Researcher: The target is bacterial dUTP diphosphatase, with this sequence: MQKNDEILYIKRINKFKLPLPAYHKGNGLDLRTSQNITLKPGKKVLVPTGFSIALPKDSIGLIKDRSSLAKKSLHVLAGVIDEDYRGEIGILLINLGKETFHAEKGSRIAQLLILPTKKVKVVEKKKLSLTSRGKNGWGSSGLS

The starting design is an 85-residue minibinder: GAESEEETRARYKLLEKLYQQARKKGISPKKRKELAQAMIRVLRALDAATSDPEEKNNYKIMIRFLKRSPNAYAFTLVIEFFRRQ

A model of the two together, with the target as the first chain:
């Protein structure tokens, strides 16, 4: 199945000539830091990426951990980028580990997912439609 | 000291109040810009109160983000920086 054909426009904000965000492995665009990072245990840093983006229509951006850094107990906080945001992409990073984290300018520190959105009307119901999983997930377990 | 910590906590609470106002549905772009300017003033006070170069750099980056694009994303980045996990 072909990947989506939509275009993500990117504007370079600073004078550093970092590589454009690009897919590396899987479905996330690499995001790099535009500055050196020294992040002590328990502390947070707001990392500027030096880029802004124009998301495709009916989409959001979602900034997520890279697994290699999650192994070092680094975590990305807040990461939903609304469709109409045109400012610089920032990465809020927290060090939940016991060692100071260091990264040089240009290091890959997060990834950006581009996700389609749906707008829905919320309607309460007394009963929801069953699915084969829902019917099998708890009715057949022999609760008594 | 302890007095400095109380002033800092008060500034964090003000940032949270401004954030809650900024996330109200239907807020006008003009009002959102006014709230961003109010947050910037608080961040400038925090910058002036610290000698830690890493803290100063974080505050300057937050101010830059709010100036360039005073919207929900920038507000969220700022407030989540100060919230405890």
């Amino acid at each position: 199945m072909q990947k989506n054909d939509e275009i993500l426009y990117i504007k370079r904000i600073n004078k550093f000539k970092l590589p454009l965000p690009a897919y590396h492995k899987g479905n996330g665009l690499d995001l790099r830091t535009s500055q050196n990072i020294t992040l002590k245990p328990g502390k947070k840093v707001l990392v500027p990426t030096g880029f802004s983006i124009a998301l495709p229509k009916d989409s959001i951006g979602l900034i997520k951990d890279r697994s290699s850094l999650a192994k070092k107990s680094l975590h990305v906080l807040a990461g939903v980028i609304d469709e109409d945001y045109r400012g610089e992409i920032g990465i809020l990073l927290i060090n939940l580990g016991k060692e100071t984290f260091h990264a040089e300018k240009g290091s890959r520190i997060a990834q950006l997912l581009i996700l389609p959105t749906k707008k829905v009307k919320v309607v309460e119901k007394k009963k929801l439609s069953l699915t084969s999983r829902g019917k099998n997930g708890w009715g057949s377990s022999g609760l008594s | 000291g302890a007095e400095s910590e109380e002033e800092t906590r008060a500034r964090y609470k003000l940032l949270e109040k401004l954030y809650q106002q900024a996330r109200k549905k239907g807020i006008s772009p003009k009002k959102r810009k006014e709230l961003a300017q109010a947050m910037i003033r608080v961040l400038r006070a925090l910058d002036a109160a610290t000698s830690d170069p890493e803290e100063k750099n974080n505050y300057k980056i937050m101010i830059r983000f709010l100036k360039r694009s005073p919207n929900a994303y920038a507000f969220t980045l700022v407030i989540e920086f100060f919230r405890r996990q």

How does it sit?

Modeller: Every structure here, and every gain, loss or tie, is a computational estimate rather than a measurement. The binder engages mainly through helices 3 and 4. Helix 3 lies along the target's V45, L46 and P48 and forms salt bridges to its E88. Helix 4 reaches from the target's V80, I81 and Y85 across G90 to L92 and K44.

Researcher: Binder N57 hydrogen-bonds to target Q35, R68 touches target I13 and pairs with E88, and F81 rests against target K44 and L92. Is N57L/R68F/F81W likely to strengthen binding?

Modeller: No, it probably weakens it greatly. The Q35 bond and the salt bridge disappear, while the tryptophan keeps the old contacts and adds a bond to the target's K44 backbone. The lost polar pairings may be responsible, but the substitutions can't be judged separately here.

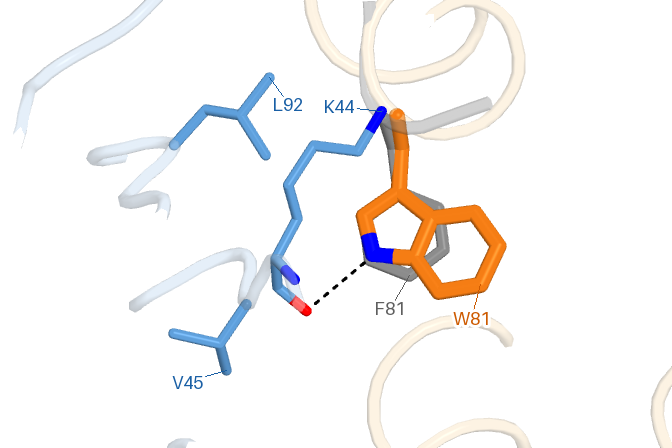
F81W beside target K44, V45 and L92, with the old side chain gray, the new one orange and target residues blue. Here and below, any dashes link polar atoms that lie close in one sampled model; only those that persist from model to model count as bonds in the text.

Researcher: Binder N58 touches target V45 and hydrogen-bonds to the backbone of target L46. With N58G, does the binder hold on any differently?

Modeller: Yes, it is predicted to lose hold. Glycine has no side chain to make either contact, and its flexibility may also loosen the helix.

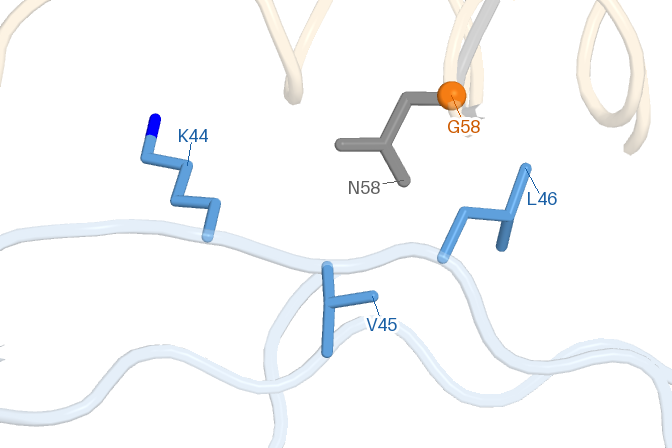
N58G with target K44, V45 and L46.

Researcher: Binder Y73 sits against target V80, I81 and Y85 and hydrogen-bonds to the target's G90 backbone. Would Y73F be preferred over the working design?

Modeller: No, the working design, still the starting sequence, is predicted to bind better. The ring keeps its neighbours but loses the hydrogen bond. In this setting, removing the hydroxyl apparently brings nothing in return.

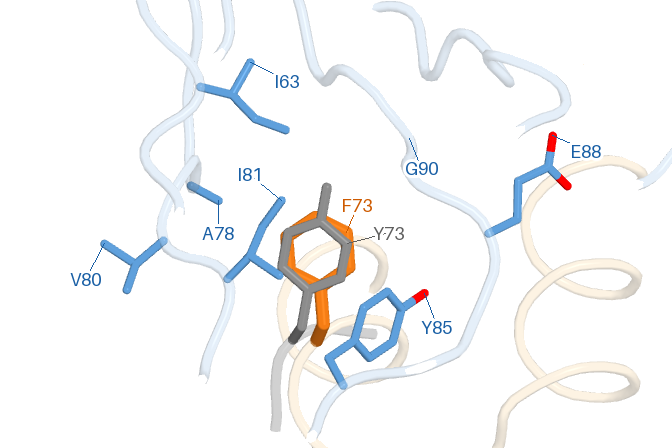
Y73F with target V80, I81, Y85 and G90.

Researcher: Binder R68 has that contact with target I13 and the salt bridge to E88. Is R68I a favourable change?

Modeller: It is predicted to be unfavourable. Isoleucine only grazes target G87 and E88. A short, uncharged side chain cannot pair with the glutamate, which may be part of the cost.

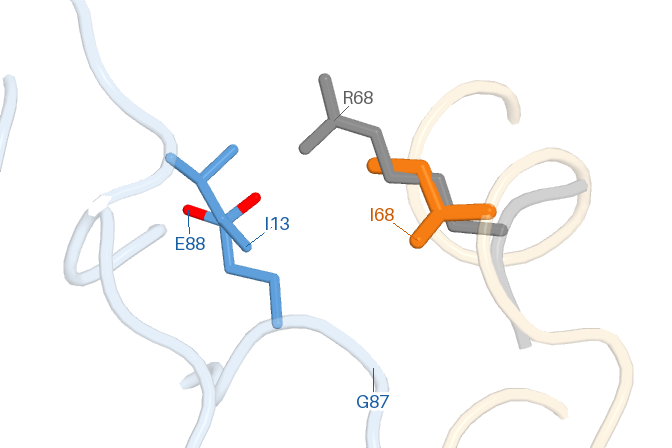
R68I with target I13, G87 and E88.

Researcher: Binder F65 lies against target P48 and E88 through G90, N71 touches target Y85, and Y73 has its bond to target G90. How does predicted affinity change with F65W/N71A/Y73W?

Modeller: Predicted affinity rises, and this variant becomes the working design. W65 adds contact with target L46 and hydrogen-bonds to E88, while A71 still touches Y85. W73 extends to target I63 and I89 and bonds to the A78 and V80 backbones. Binder M62 and F81 also reach target L46, though binder R68 loses its salt bridge and binder L77 its contacts. Broader nonpolar coverage plausibly explains the gain, but this variant alone credits no single substitution.

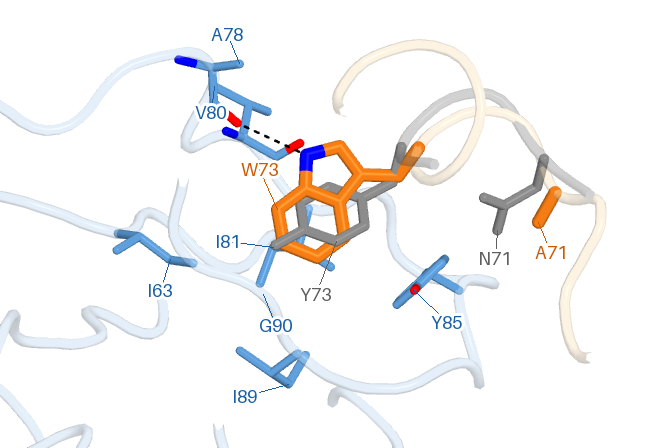
Y73W and N71A with target I63, A78, V80, I81 and Y85.

Researcher: Binder N58 holds target V45 and L46, R68 now just brushes target I13, and A71 touches target Y85. By your best estimate, does N58F/R68Y/A71Y strengthen, weaken or preserve binding?

Modeller: It weakens it sharply, by this estimate. No reliable bound arrangement emerges, so I can't describe new contacts. The added rings may crowd the interface, and phenylalanine cannot make the asparagine's hydrogen bond.

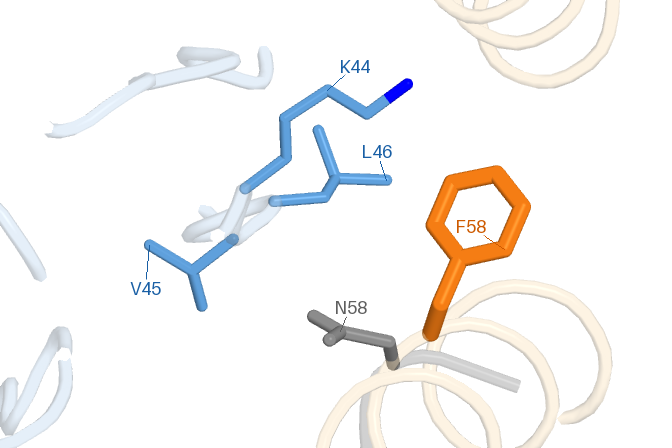
N58F with target K44, V45 and L46.

Researcher: Binder W73 occupies the patch around target I63, V80, I81 and Y85, with backbone bonds to A78 and V80. Is W73F likely to strengthen binding?

Modeller: Yes, likely, and it is carried forward. Phenylalanine gives up those bonds but keeps the nonpolar contacts and adds target G79, while binder L77 regains target G90. The smaller ring may fit more comfortably. The same residue did worse than tyrosine in the starting design, but both the comparison and the surrounding residues differ now.

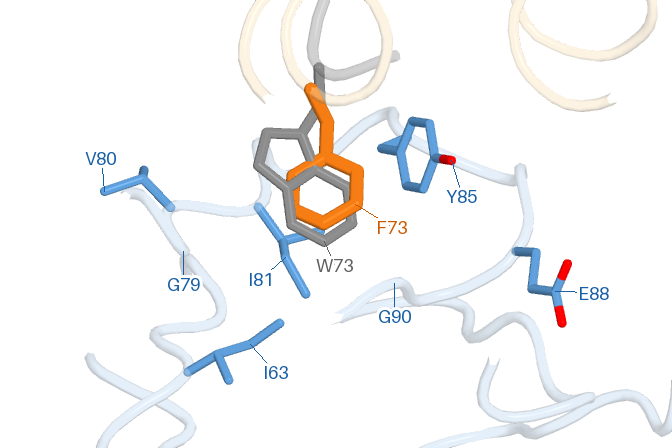
W73F with target I63, G79, V80, I81 and Y85.

Researcher: Binder F73 now fills that patch. If we swap in F73Q, does the hold on the target change?

Modeller: Yes, the modelled hold weakens. Glutamine bonds to the target's V80 backbone and touches I81 and Y85, but leaves I63, G79, I89 and G90. A hydrogen bond seems poor compensation for a ring's nonpolar surface here.

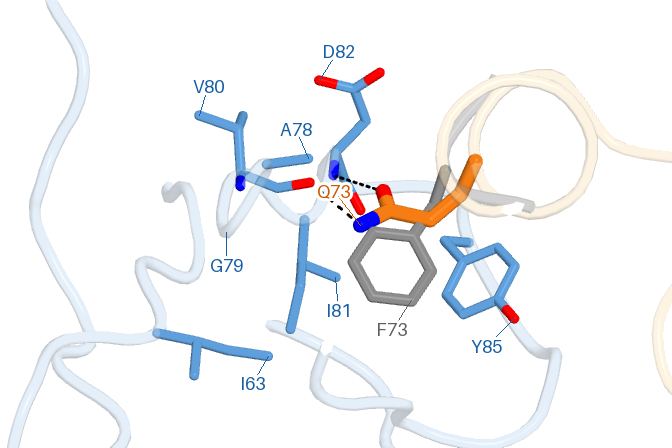
F73Q with target I63, G79, V80, I81 and Y85.

Researcher: Binder N57 hydrogen-bonds to target Q35. Would N57H be preferred for engaging the target?

Modeller: No, the working design is expected to bind better. Histidine keeps the bond and also leans against Q35, and binder W65 gains target V47. The contacts don't explain the decline.

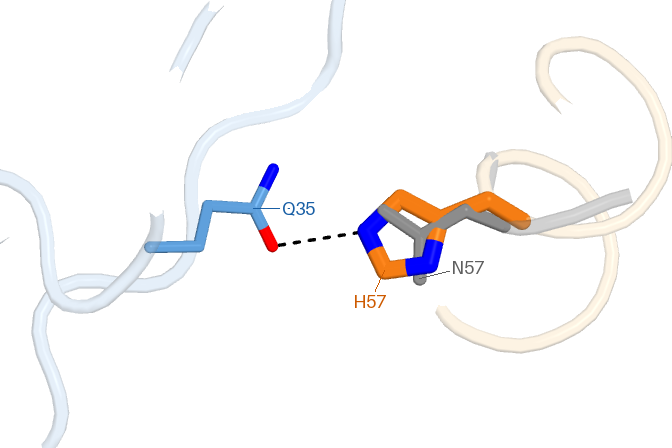
N57H with target Q35.

Researcher: Binder R68 has no lasting target contact at this point. Is R68F favourable for binding?

Modeller: No, the prediction is unfavourable. Phenylalanine finds no steady partner either; binder A71 loses target Y85, while W65 gains target V47. No salt bridge is at stake this time, so arginine may help through its overall charge or by suiting an exposed position.

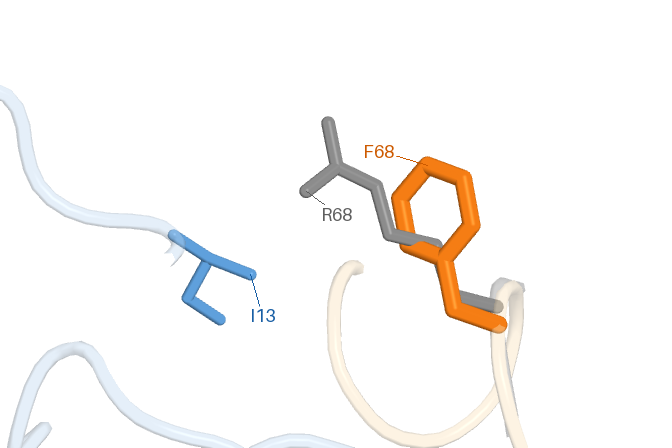
R68F with target I13.

Researcher: Binder L77 rests on target G90. Describe the change in predicted affinity from L77W.

Modeller: Predicted affinity falls steeply. Tryptophan reaches target Y85, I89 and G90 and bonds to the A78 backbone, but binder F73 loses target I63 and G90. The large ring seems to compete with its neighbour for space.

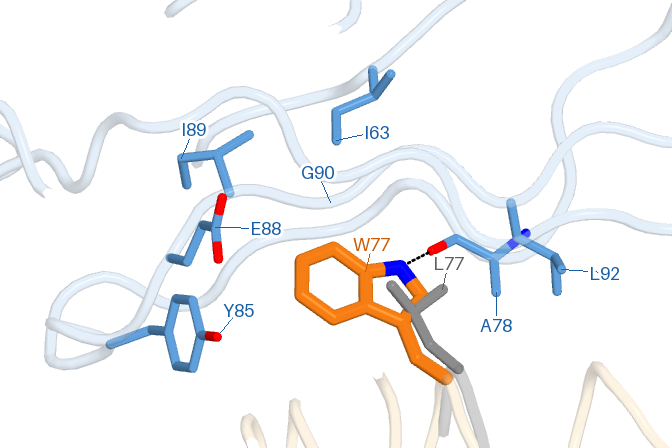
L77W with target I63, A78, Y85, I89 and G90.

Researcher: Binder S69 touches target Y85, binder L77 meets target G90, and the backbone of binder E80 bonds to target K44. What is your estimate for S69P/L77I/E80L?

Modeller: Binding weakens greatly, by this estimate. Proline leaves Y85, isoleucine shifts to target L92, and L80 keeps the K44 bond while adding target A78. Binder F73 slips off target G79 and V80. A stiffened loop or a branched neighbour could disturb that ring, but the causes aren't separable.

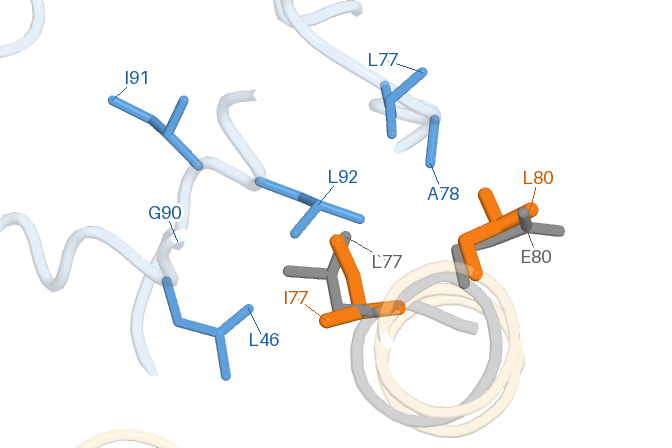
L77I and E80L with target L46, A78, G90 and L92.

Researcher: Binder W65 covers target L46, P48 and G90 and hydrogen-bonds to E88. Is reverting with W65F likely to strengthen binding?

Modeller: No, it probably weakens it greatly. Phenylalanine loses L46 and the hydrogen bond, and binder M62 and F81 also leave target L46, although binder R68 regains its salt bridge. This isolates the tryptophan's value in the working design, probably from combining a broad ring with an NH that can bond to the glutamate.

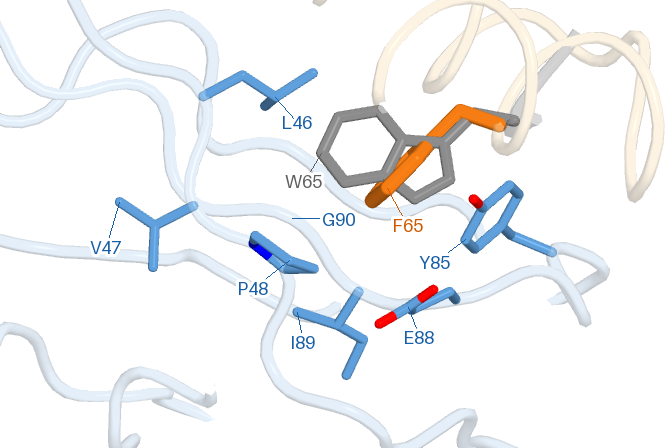
W65F with target L46, P48, E88 and G90.

Researcher: Binder E54 only skims target T38. Does E54N hold on any differently?

Modeller: Not really; predicted binding is about the same, so the working design stays. Asparagine skims T38 too, and binder N58 picks up target V45. This position seems too peripheral for its charge to matter much.

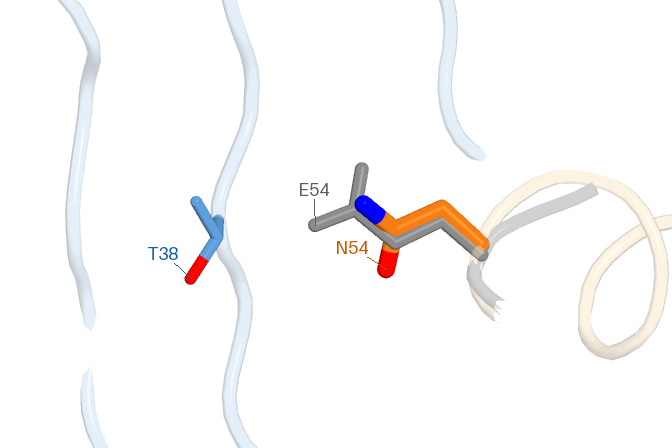
E54N with target T38.

Researcher: Binder A74 hardly reaches target Y85. Would A74V be preferred over the working design?

Modeller: Yes, it is predicted to bind better, and it is kept. Valine settles against the Y85 ring, and binder W65 gains target V47. The added methyl groups probably fill a small gap without displacing binder F73.

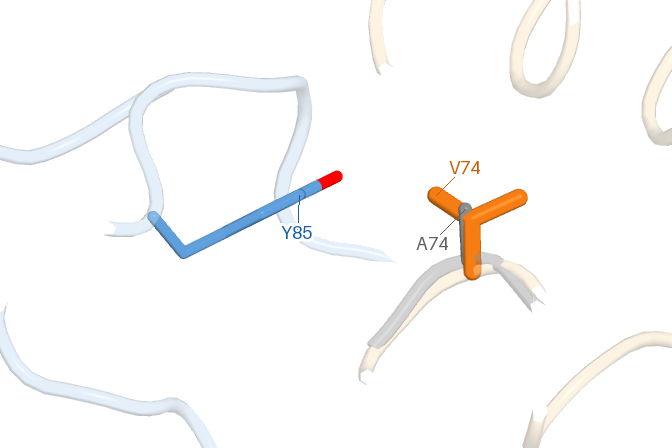
A74V with target Y85.

Researcher: Binder R64 forms a salt bridge with target E88, binder L77 touches target G90, and binder E80 has its backbone bond to target K44. Is R64Y/L77F/E80V favourable?

Modeller: It is predicted to be strongly unfavourable, with no dependable placement of the binder. Losing the charge pair, crowding binder F73, or putting valine into the helix could each contribute.

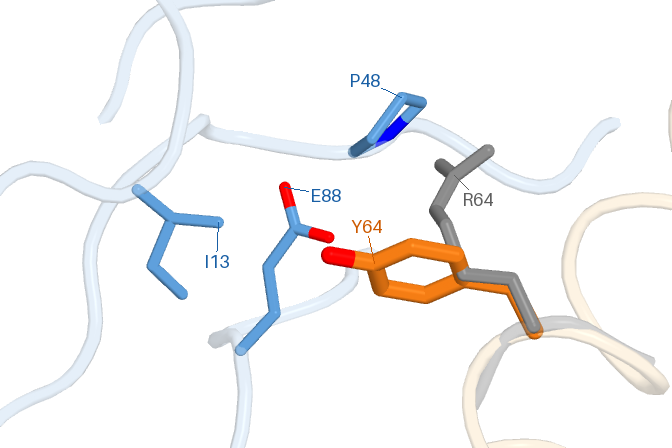
R64Y laid onto the earlier design's pose, with target I13, P48 and E88.

Researcher: Taking binder L77 alone, with its contact to target G90, what does L77K do to predicted affinity?

Modeller: Predicted affinity falls. Lysine reaches target L46, I91 and L92 and bonds to the A78 backbone, but binder W65 loses target V47 and F73 loses target G79. Placing a charge among nonpolar groups is probably costly, and as with tryptophan here, new contacts come at the neighbours' expense.

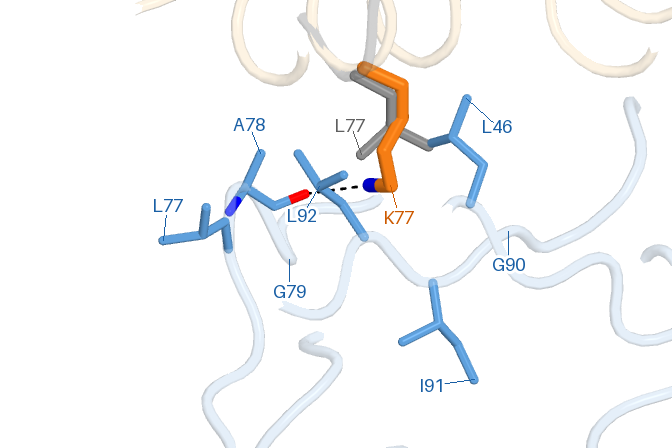
L77K with target L46, A78, G79, I91 and L92.

Researcher: Which design is best overall?

Modeller: The one carrying F65W/N71A/Y73F/A74V. It is predicted to bind far better than the start, with a confidently modelled interface.

Its sequence is: GAESEEETRARYKLLEKLYQQARKKGISPKKRKELAQAMIRVLRALDAATSDPEEKNNYKIMIRWLKRSPAAFVFTLVIEFFRRQ

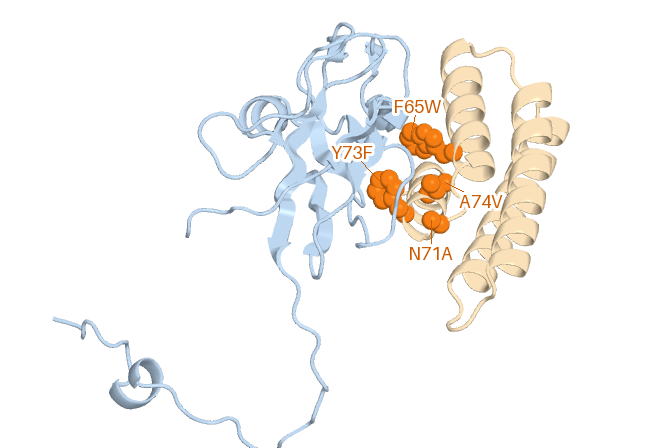
The whole final complex, with the target pale blue, the binder pale orange and side chains that differ from the start as orange spheres.

Researcher: What does this target want from a binder?

Modeller: The predictions favour two aromatic anchors on the binder: tryptophan at 65, spanning target L46 to P48 and bonding to E88, and, alongside it, phenylalanine at 73 in the patch of target I63, V80, I81 and Y85. They also favour valine at 74 against target Y85, leucine at 77, and asparagines at 57 and 58 for target Q35 and the L46 backbone. Binder R64 pairs with target E88 and F81 meets target K44, L46 and L92, though neither is tested alone.

The predictions argue against bulk or positive charge at binder position 77, glutamine at 73, glycine at 58 and hydrophobic replacements for R68. Extra contacts are no guarantee of a gain, especially when they unsettle the anchors.